# Shaping a Minibinder Against a Streptomyces DUF2493 Protein

The binder covers a mixed surface on a DUF2493 domain-containing protein from Streptomyces. One part is a helix and its neighbouring strands, where aliphatic side chains lie among arginines. The other is a mostly loop segment near the C-terminus that presents tryptophan, arginine and backbone groups.

Target sequence: MTLVLEEPRVLVCGSRRWPWPGTVEAVLDRLLARHGKDLVVIEGAATGADSAAHAWCERHCLGPERHRCHPVDWAAERRARPQAWRMAGPERNTRMLVQERPRLLIAFHDHFSPGSGGTSDMCLRGLTERVSVWLVPSEGAPRGAWLRLGMFPEGRQRRIRGELDAATHSGKAAEVPESGGH

Starting binder, 73 residues: DSDEFDDMEKLFEEVKKNPEKYKDPKVFKELLKELLKEGKISESTYENLMDYFEESGVLSVLRKIREWYKFFA

In silico complex, binder last:
């Protein structure tokens, strides 16, 4: 029996200094070969891993329905919120999760830390919403490890849960699934 | 080093042969050890799966194996 993933939406995140764009390309090539025109790639327009995914999507001519790019306008954020503009990163991460509803997150990070950083923030938000998260820690053929909630500090887990719950009630992060049968 | 895609595909093919059998945690752990000894999965894949198993249990690991197959195989 062949298992087919419905709605193959994949979010790419990772180091802003990820040094091996070919690894990102190899993973996306395999996903494209498997899913064809159904594949949707989501990324946050950061440098590094995100840029590799962005360039890959353009090279393969994914249109806006299949290439979902979520940039932050940092200059505008600094002007609007001089004391809070850094919140825009985590807010973009929640927006991607809520609006795009990825089925898989892939993080490309050679110095991943569950204690801090933008990649770990994205990964923890995904895990909190029960999205599978696969970490690719080095160059070469894709190798990785599934991340688990237990790897993250408990305080960080509680804070992120609270933020995601608030986003559901505010409607600000758009359509979050309301009733949660697994 | 073996490709994790290949390792996960081999693992899924073994589990698929008798899915109810591998829901037993002892039997599943024996499968992982045997595949590692035979060189069919890498030490990295084995360690990652065992860590996941110890934290989340056998049904969670089996679900992850099936999800991996759906995505990549």
């Amino acid at each position: 029996m062949t298992l087919v993933l419905e709605e193959p939406r994949v979010l790419v995140c990772g180091s802003r200094r990820w040094p091996w764009p070919g690894t990102v390309e190899a993973v996306l090539d395999r996903l494209l070969a498997r899913h064809g025109k159904d594949l949707v790639v989501i990324e946050g327009a950061a440098t590094g891993a995100d840029s590799a995914a962005h360039a890959w999507c353009e090279r393969h001519c994914l249109g806006p329905e299949r290439h979902r790019c979520h940039p932050v306008d940092w200059a505008a954020e600094r002007r609007a919120r001089p004391q809070a503009w850094r919140m825009a990163g985590p807010e973009r991460n929640t927006r991607m999760l809520v609006q795009e509803r990825p089925r898989l997150l892939i993080a490309f990070h050679d110095h991943f830390s569950p204690g801090s950083g933008g990649t770990s923030d994205m990964c923890l938000r995904g895990l909190t919403e029960r999205v599978s998260v696969w970490l690719v820690p080095s160059e070469g053929a894709p190798r990785g490890a599934w991340l688990r909630l237990g790897m993250f500090p408990e305080g960080r887990q509680r804070r992120i849960r609270g933020e995601l719950d608030a986003a559901t009630h505010s409607g600000k992060a758009a359509e979050v699934p309301e009733s949660g049968g697994h | 080093d073996s490709d994790e895609f290949d390792d996960m595909e081999k693992l899924f093919e073994e589990v698929k042969k008798n899915p109810e059998k591998y829901k037993d945690p002892k039997v599943f752990k024996e499968l992982l050890k045997e595949l590692l000894k035979e060189g069919k999965i890498s030490e990295s894949t084995y360690e990652n799966l065992m860590d996941y198993f110890e934290e989340s249990g056998v049904l969670s690991v089996l679900r992850k194996i099936r999800e991996w197959y759906k995505f990549f195989a």

All structures and binding outcomes here are computed, and none comes from an assay. Each round makes a substitution in the template, meaning the best design so far, and is compared with it.

## Round 1: Glu67Ser

Taken alone, the Glu67Ser variant is predicted to bind less tightly than the template. Glu67, in binder helix 5, hydrogen-bonds to target Ser132. Serine makes no lasting contact, probably because it is too short, and backbone hydrogen bonds to target Arg30, Arg34 and Gly144 also disappear. Glutamate stays.

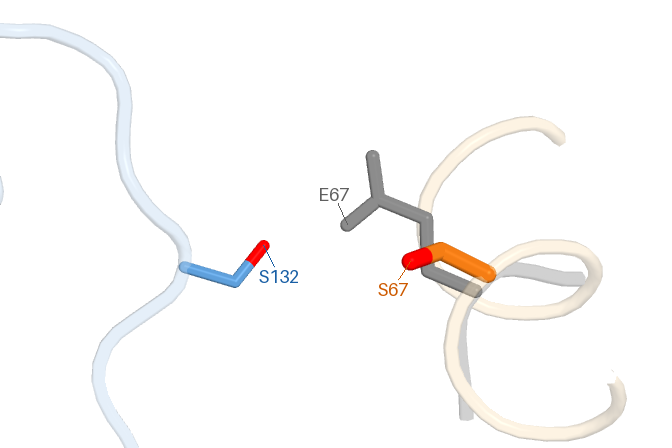
Glu67Ser beside target Ser132, with the old side chain gray, the new one orange and target residues blue. The close-ups each come from a single predicted structure, whose polar contacts are dashed; the text follows the consensus of the predictions, so the two can differ.

## Round 2: Glu55Ile

Introduce Glu55Ile and the prediction is a decline in binding. Glu55, in binder helix 4, rests against target Arg148 and forms a salt bridge with it. Isoleucine still touches the arginine but cannot pair with its charge, which likely accounts for the loss. The template is unchanged.

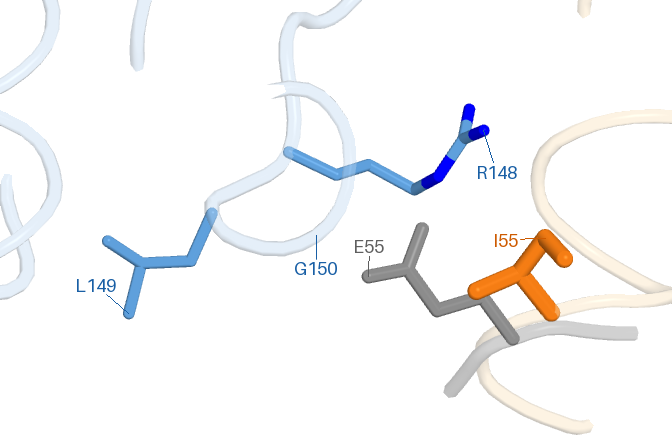
Glu55Ile with target Arg148, Leu149 and Gly150.

## Round 3: Asp1Asn

The Asp1Asn variant gives approximate parity in predicted affinity. The binder's N-terminal aspartate forms a salt bridge with target Arg143, whereas neutral asparagine finds no stable partner. An ion pair at a mobile chain end may simply be worth little. Asp1 is retained.

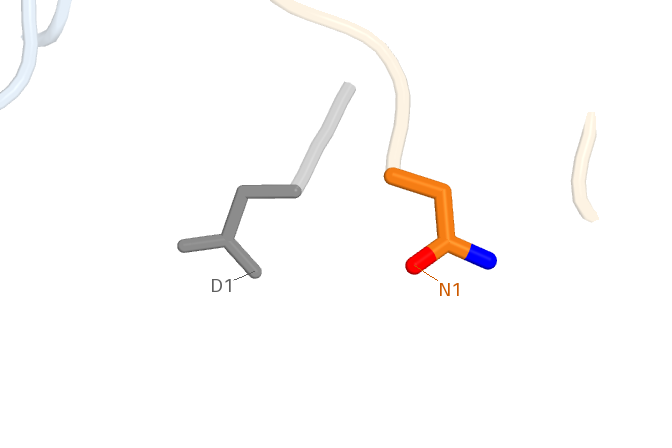
Asp1Asn, with the old binder superimposed on the new pose and no target residue near enough to draw.

## Round 4: Glu4Ala

Introducing Glu4Ala greatly raises the binder's predicted affinity. Glu4, in helix 1, hydrogen-bonds to the backbone of target Gly144. Alanine instead nestles against target Trp134, Arg143 and Gly144, and its own backbone bonds to that of Pro142. The small side chain seems to let the two main chains approach.

Helix 4 adjusts too: binder Asn48 moves its hydrogen bond from the target's Gly144 backbone to that of Trp146, and binder Asp51 gains a salt bridge with Arg148. This variant becomes the template.

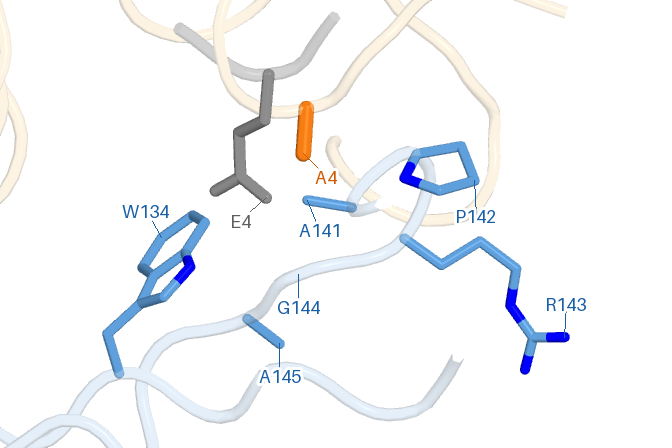
Glu4Ala with target Trp134 and the stretch from Ala141 to Ala145.

## Round 5: Ala4Gln

Ala4Gln is predicted to leave the binder holding the target far less tightly. Glutamine touches target Trp134 and Gly144 and bonds to the Gly144 backbone as glutamate did, but the main-chain bond to Pro142 and the contact with Arg143 are gone. Because glutamine is neutral, size looks a better explanation than charge for alanine's advantage. Ala4 stays.

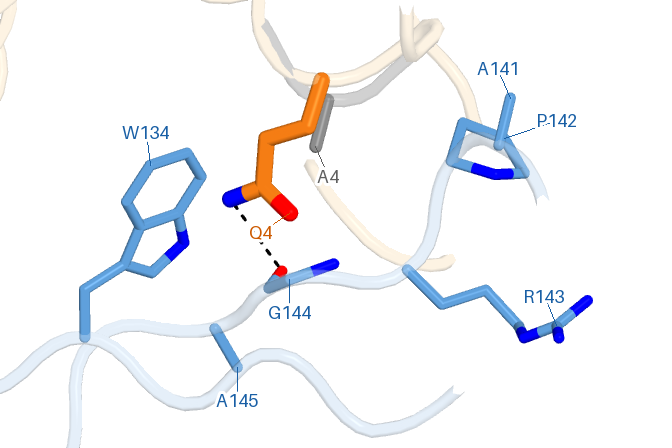
Ala4Gln with target Trp134 and the stretch from Ala141 to Ala145.

## Round 6: Trp68Tyr

By itself, Trp68Tyr is expected to weaken binding. Trp68, in binder helix 5, lies against both Trp134 and Trp146 of the target, while tyrosine reaches only Trp146. Binder Ala4 also loses its backbone bond to Pro142. The broader indole ring appears better suited to spanning the target's tryptophans, and it is kept.

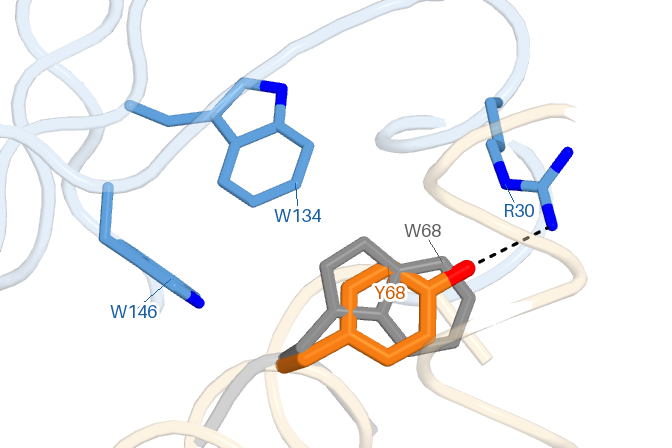
Trp68Tyr with target Arg30, Trp134 and Trp146.

## Round 7: Asp3Met

With Asp3Met, the modelled result is a decline in binding. Asp3, just ahead of binder helix 1, only grazes target Ala141 and Pro142, and methionine makes no persistent contact. The neighbouring backbone bond from Ala4 to Pro142 is lost. Aspartate often caps the start of a helix, so it may help position Ala4. It remains in the template.

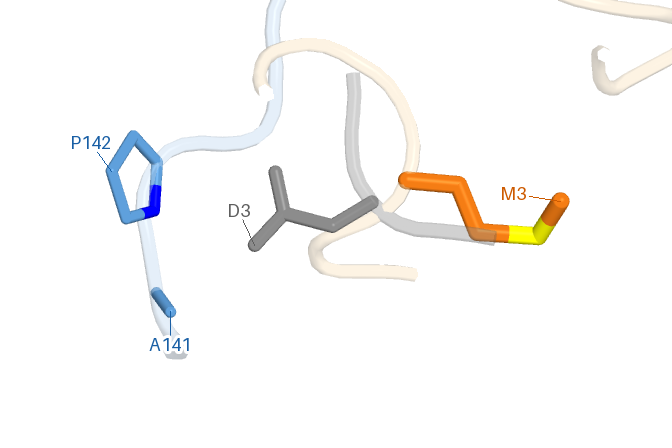
Asp3Met near target Ala141 and Pro142.

## Round 8: Lys64Thr

Lys64Thr leaves predicted affinity about level. At this helix 5 position, lysine and threonine both hydrogen-bond to target Ser132 and touch Trp146, suggesting that a positive charge is unnecessary. Other contacts are exchanged: binder Glu67, for example, gives up Ser132 for a salt bridge with target Arg103. The template keeps lysine.

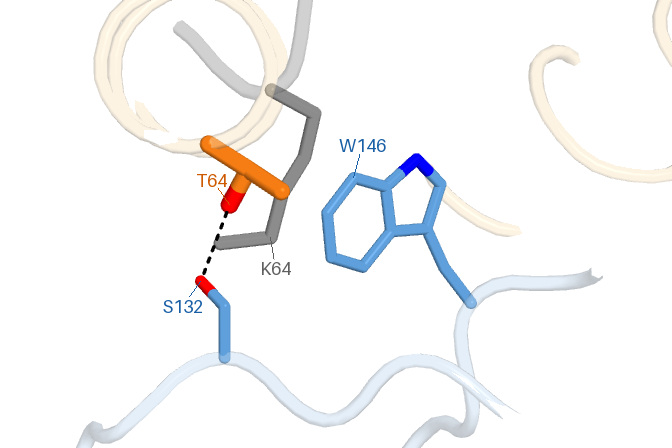
Lys64Thr with target Ser132 and Trp146.

## Round 9: Phe72Asp

Introducing Phe72Asp sharply lowers predicted affinity. Phe72, at the end of binder helix 5, sits among target Arg30, Leu31, Leu104 and Ile106, with a backbone bond to Arg30. Aspartate merely brushes Arg34 and His35, and the binder shifts position. New salt bridges from binder Asp3 and Asp6 to Arg30 do not compensate, which suggests that the ring is a hydrophobic anchor. Phe72 is retained.

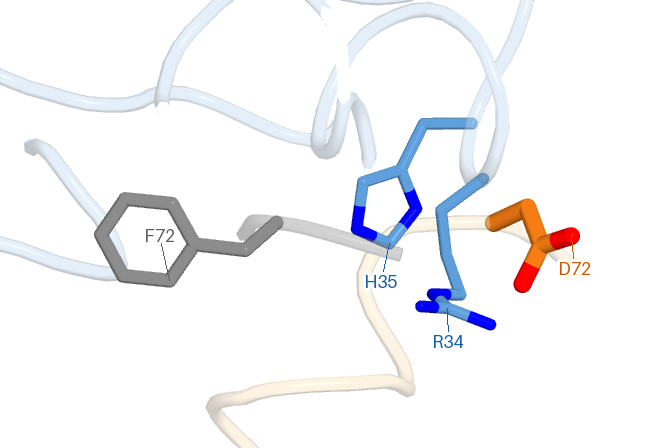
Phe72Asp near target Arg34 and His35, with the old binder superimposed on the new pose.

## Round 10: Asn48Ile

Asn48Ile is expected to leave the binder much more weakly bound. Asn48, in helix 4, touches target Ala145 and hydrogen-bonds to the Trp146 backbone. Isoleucine contacts Trp146 and Arg148, but its side chain cannot form that bond. The binder moves, its Ser44 takes over the bond, and Ala4 loses its hold on target Pro142 through Gly144. The amide seems to keep the binder aligned with this loop, and it stays.

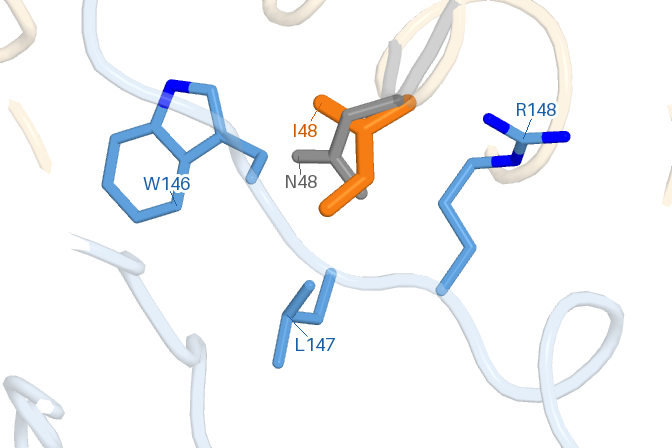
Asn48Ile with target Trp146, Leu147 and Arg148, the old binder superimposed on the new pose.

## Round 11: Ala73Leu

The Ala73Leu variant is predicted to bind less tightly than the template. At the binder's C-terminus, either residue only skims target Arg34. With leucine, binder Lys70 and Phe72 lose their backbone bonds to Arg34 and Arg30, and Phe72 leaves Ile106. Despite contacts gained elsewhere, the added bulk may unsettle the helix end. Alanine is kept.

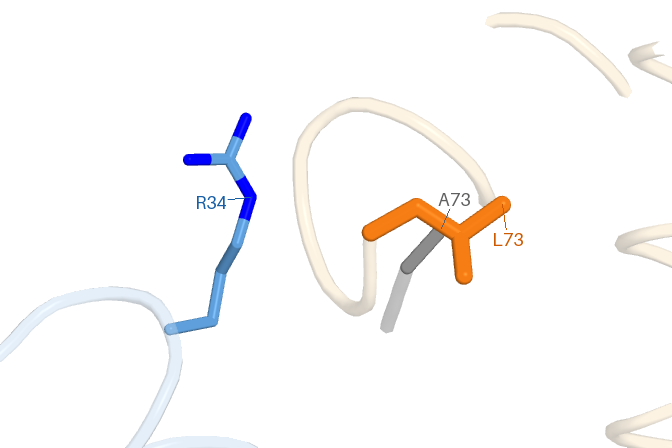
Ala73Leu beside target Arg34.

## Round 12: Phe5Asp

Introduce Phe5Asp and the prediction is an improvement in binding. Phe5, in binder helix 1, leans on target Arg30 and Trp134. Aspartate replaces that packing with a salt bridge to Arg30, while binder Met8 gains contact with Trp146 and Phe71 with Val10. Complementing the arginine's charge appears more useful here than covering it with a ring. The new template carries Glu4Ala + Phe5Asp.

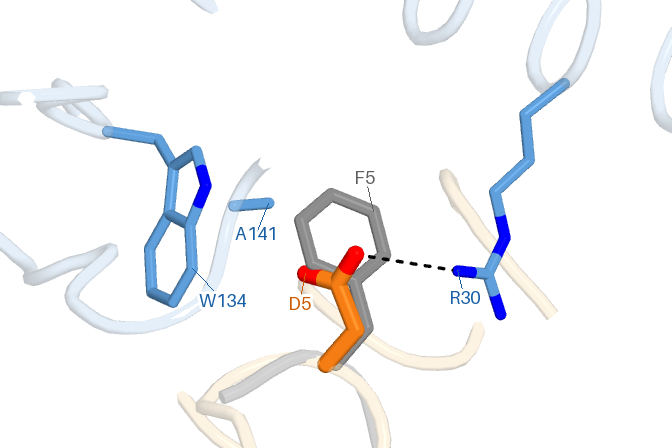
Phe5Asp with target Arg30, Trp134 and Ala141.

## Round 13: Glu55Leu

Glu55Leu brings a large loss of predicted affinity. In this template, binder Glu55 pairs with target Arg148 and also hydrogen-bonds to the Gly150 backbone. The leucine variant cannot be placed reliably on the target, so its contacts are unknown. Like isoleucine, leucine lacks a carboxylate, which supports the inference that this site wants an acid. Glu55 stays.

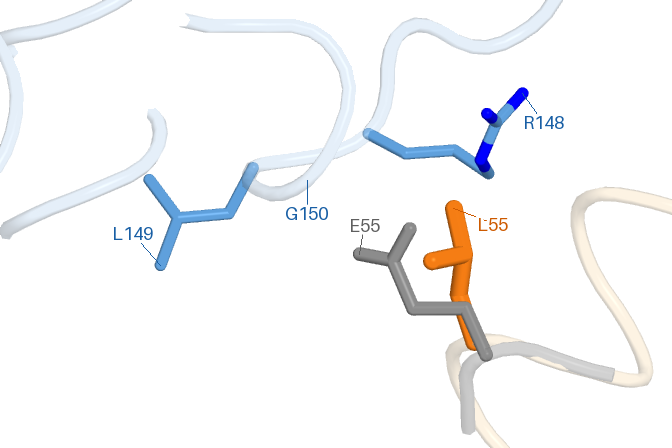
Glu55Leu with target Arg148, Leu149 and Gly150, the variant superimposed on the earlier design's pose.

## Round 14: Ala73Phe

Introducing Ala73Phe lowers computed affinity. Where the binder's terminal alanine scarcely reaches target Arg34, phenylalanine bonds to it through the backbone and lies against Arg30. Yet, as with leucine, binder Lys70 loses its bond to Arg34 and Phe72 loses Ile106. A large terminal residue seems to cost its neighbours more than it contributes. The template is unchanged.

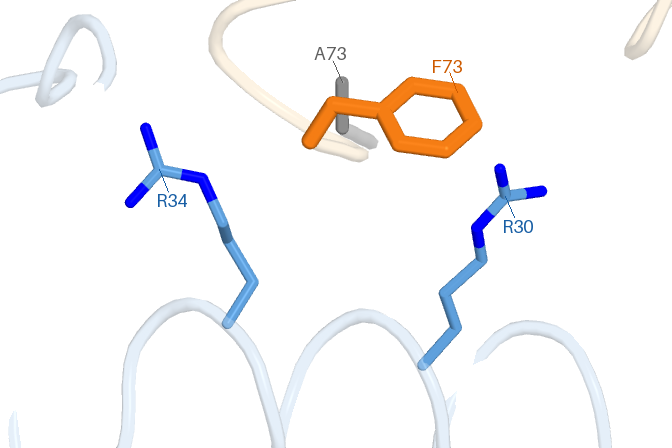
Ala73Phe with target Arg30 and Arg34.

## Round 15: Phe71Glu

Phe71Glu is predicted to leave the binder gripping the target far less tightly. Phe71, in helix 5, fits against target Val10, Arg103 and Leu104, and its backbone bonds to His35. Glutamate keeps that bond, adds a side-chain bond to His35 and still touches Leu104, but loses Val10 and Arg103. Placing a charge in this largely nonpolar site is presumably costly. Phe71 is retained.

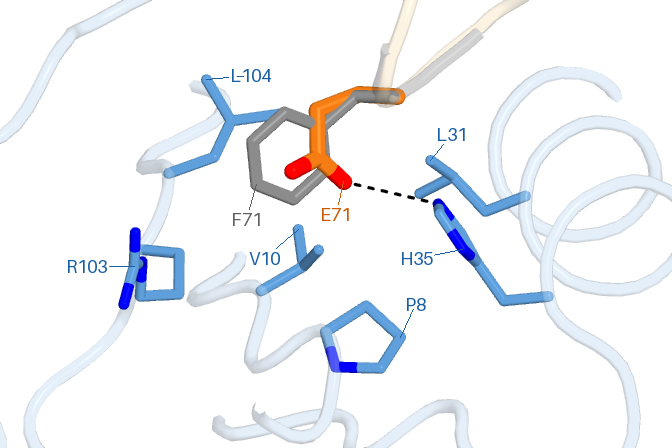
Phe71Glu with target Pro8, Val10, Leu31, His35, Arg103 and Leu104.

## Round 16: Ala4Phe

On its own, Ala4Phe is expected to weaken binding. Phenylalanine keeps binder Ala4's contacts with target Trp134 and Gly144 and extends to Ala145 and Trp146, but forfeits the backbone bond to Pro142. Glutamate and glutamine lack that bond too, so a close main-chain approach seems to outweigh added surface. Ala4 stays.

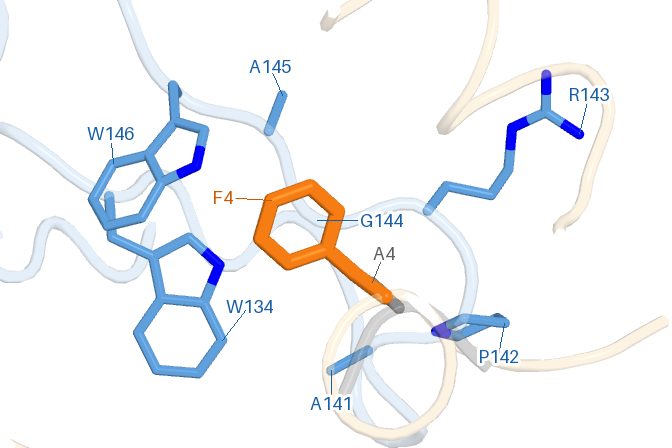
Ala4Phe with target Trp134 and the stretch from Ala141 to Trp146.

## Round 17: Phe71Leu

With Phe71Leu, the modelled result is a decline in binding. Leucine at this binder position preserves the backbone bond to target His35 and the contact with Leu104, but trades Val10 and Arg103 for Leu5 and Leu31. The loss is smaller than with glutamate, suggesting that nonpolar character helps and an aromatic ring fits better still. Phenylalanine is kept.

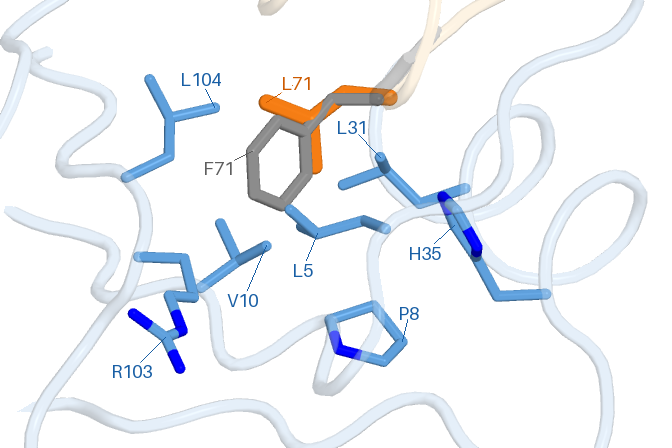
Phe71Leu with target Leu5, Pro8, Val10, Leu31, His35, Arg103 and Leu104.

## The resulting design and the target's preferences

The best design overall carries Glu4Ala + Phe5Asp. It is predicted to bind far better than the starting binder, and its interface is modelled with confidence.

Final binder: DSDADDDMEKLFEEVKKNPEKYKDPKVFKELLKELLKEGKISESTYENLMDYFEESGVLSVLRKIREWYKFFA

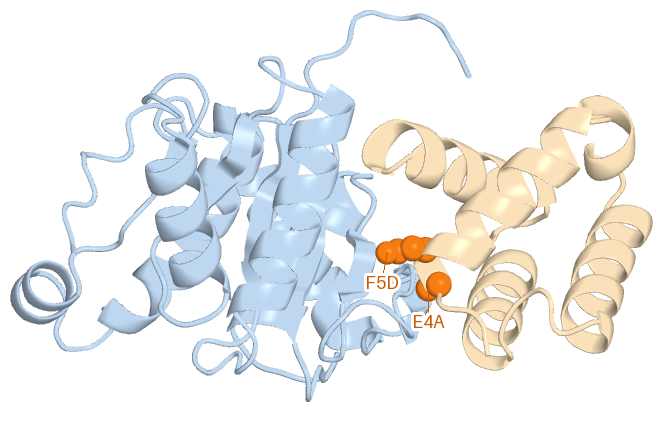
The whole final complex, with the target pale blue, the binder pale orange and the side chains that differ from the start as orange spheres.

The predictions favor aromatic anchors on binder helix 5: Phe71 and Phe72 in the nonpolar patch around target Leu104, and Trp68 across target Trp134 and Trp146. Along the target's loop, they favor a small residue at binder position 4, allowing a backbone bond to Pro142, with Asp3 beside it and the Asn48 amide bonded to the Trp146 backbone. They also favor acids facing the target's arginines, with Asp5 at Arg30 and Glu55, accompanied by Asp51, at Arg148. Glu67 is preferred over serine opposite target Ser132, while binder positions 1 and 64 tolerate the polar replacements tried.

The changes to avoid, on these predictions, are acids at binder positions 71 and 72, smaller side chains at 68 and 71, aliphatic replacements at 48 and 55, and added bulk at 4 and 73.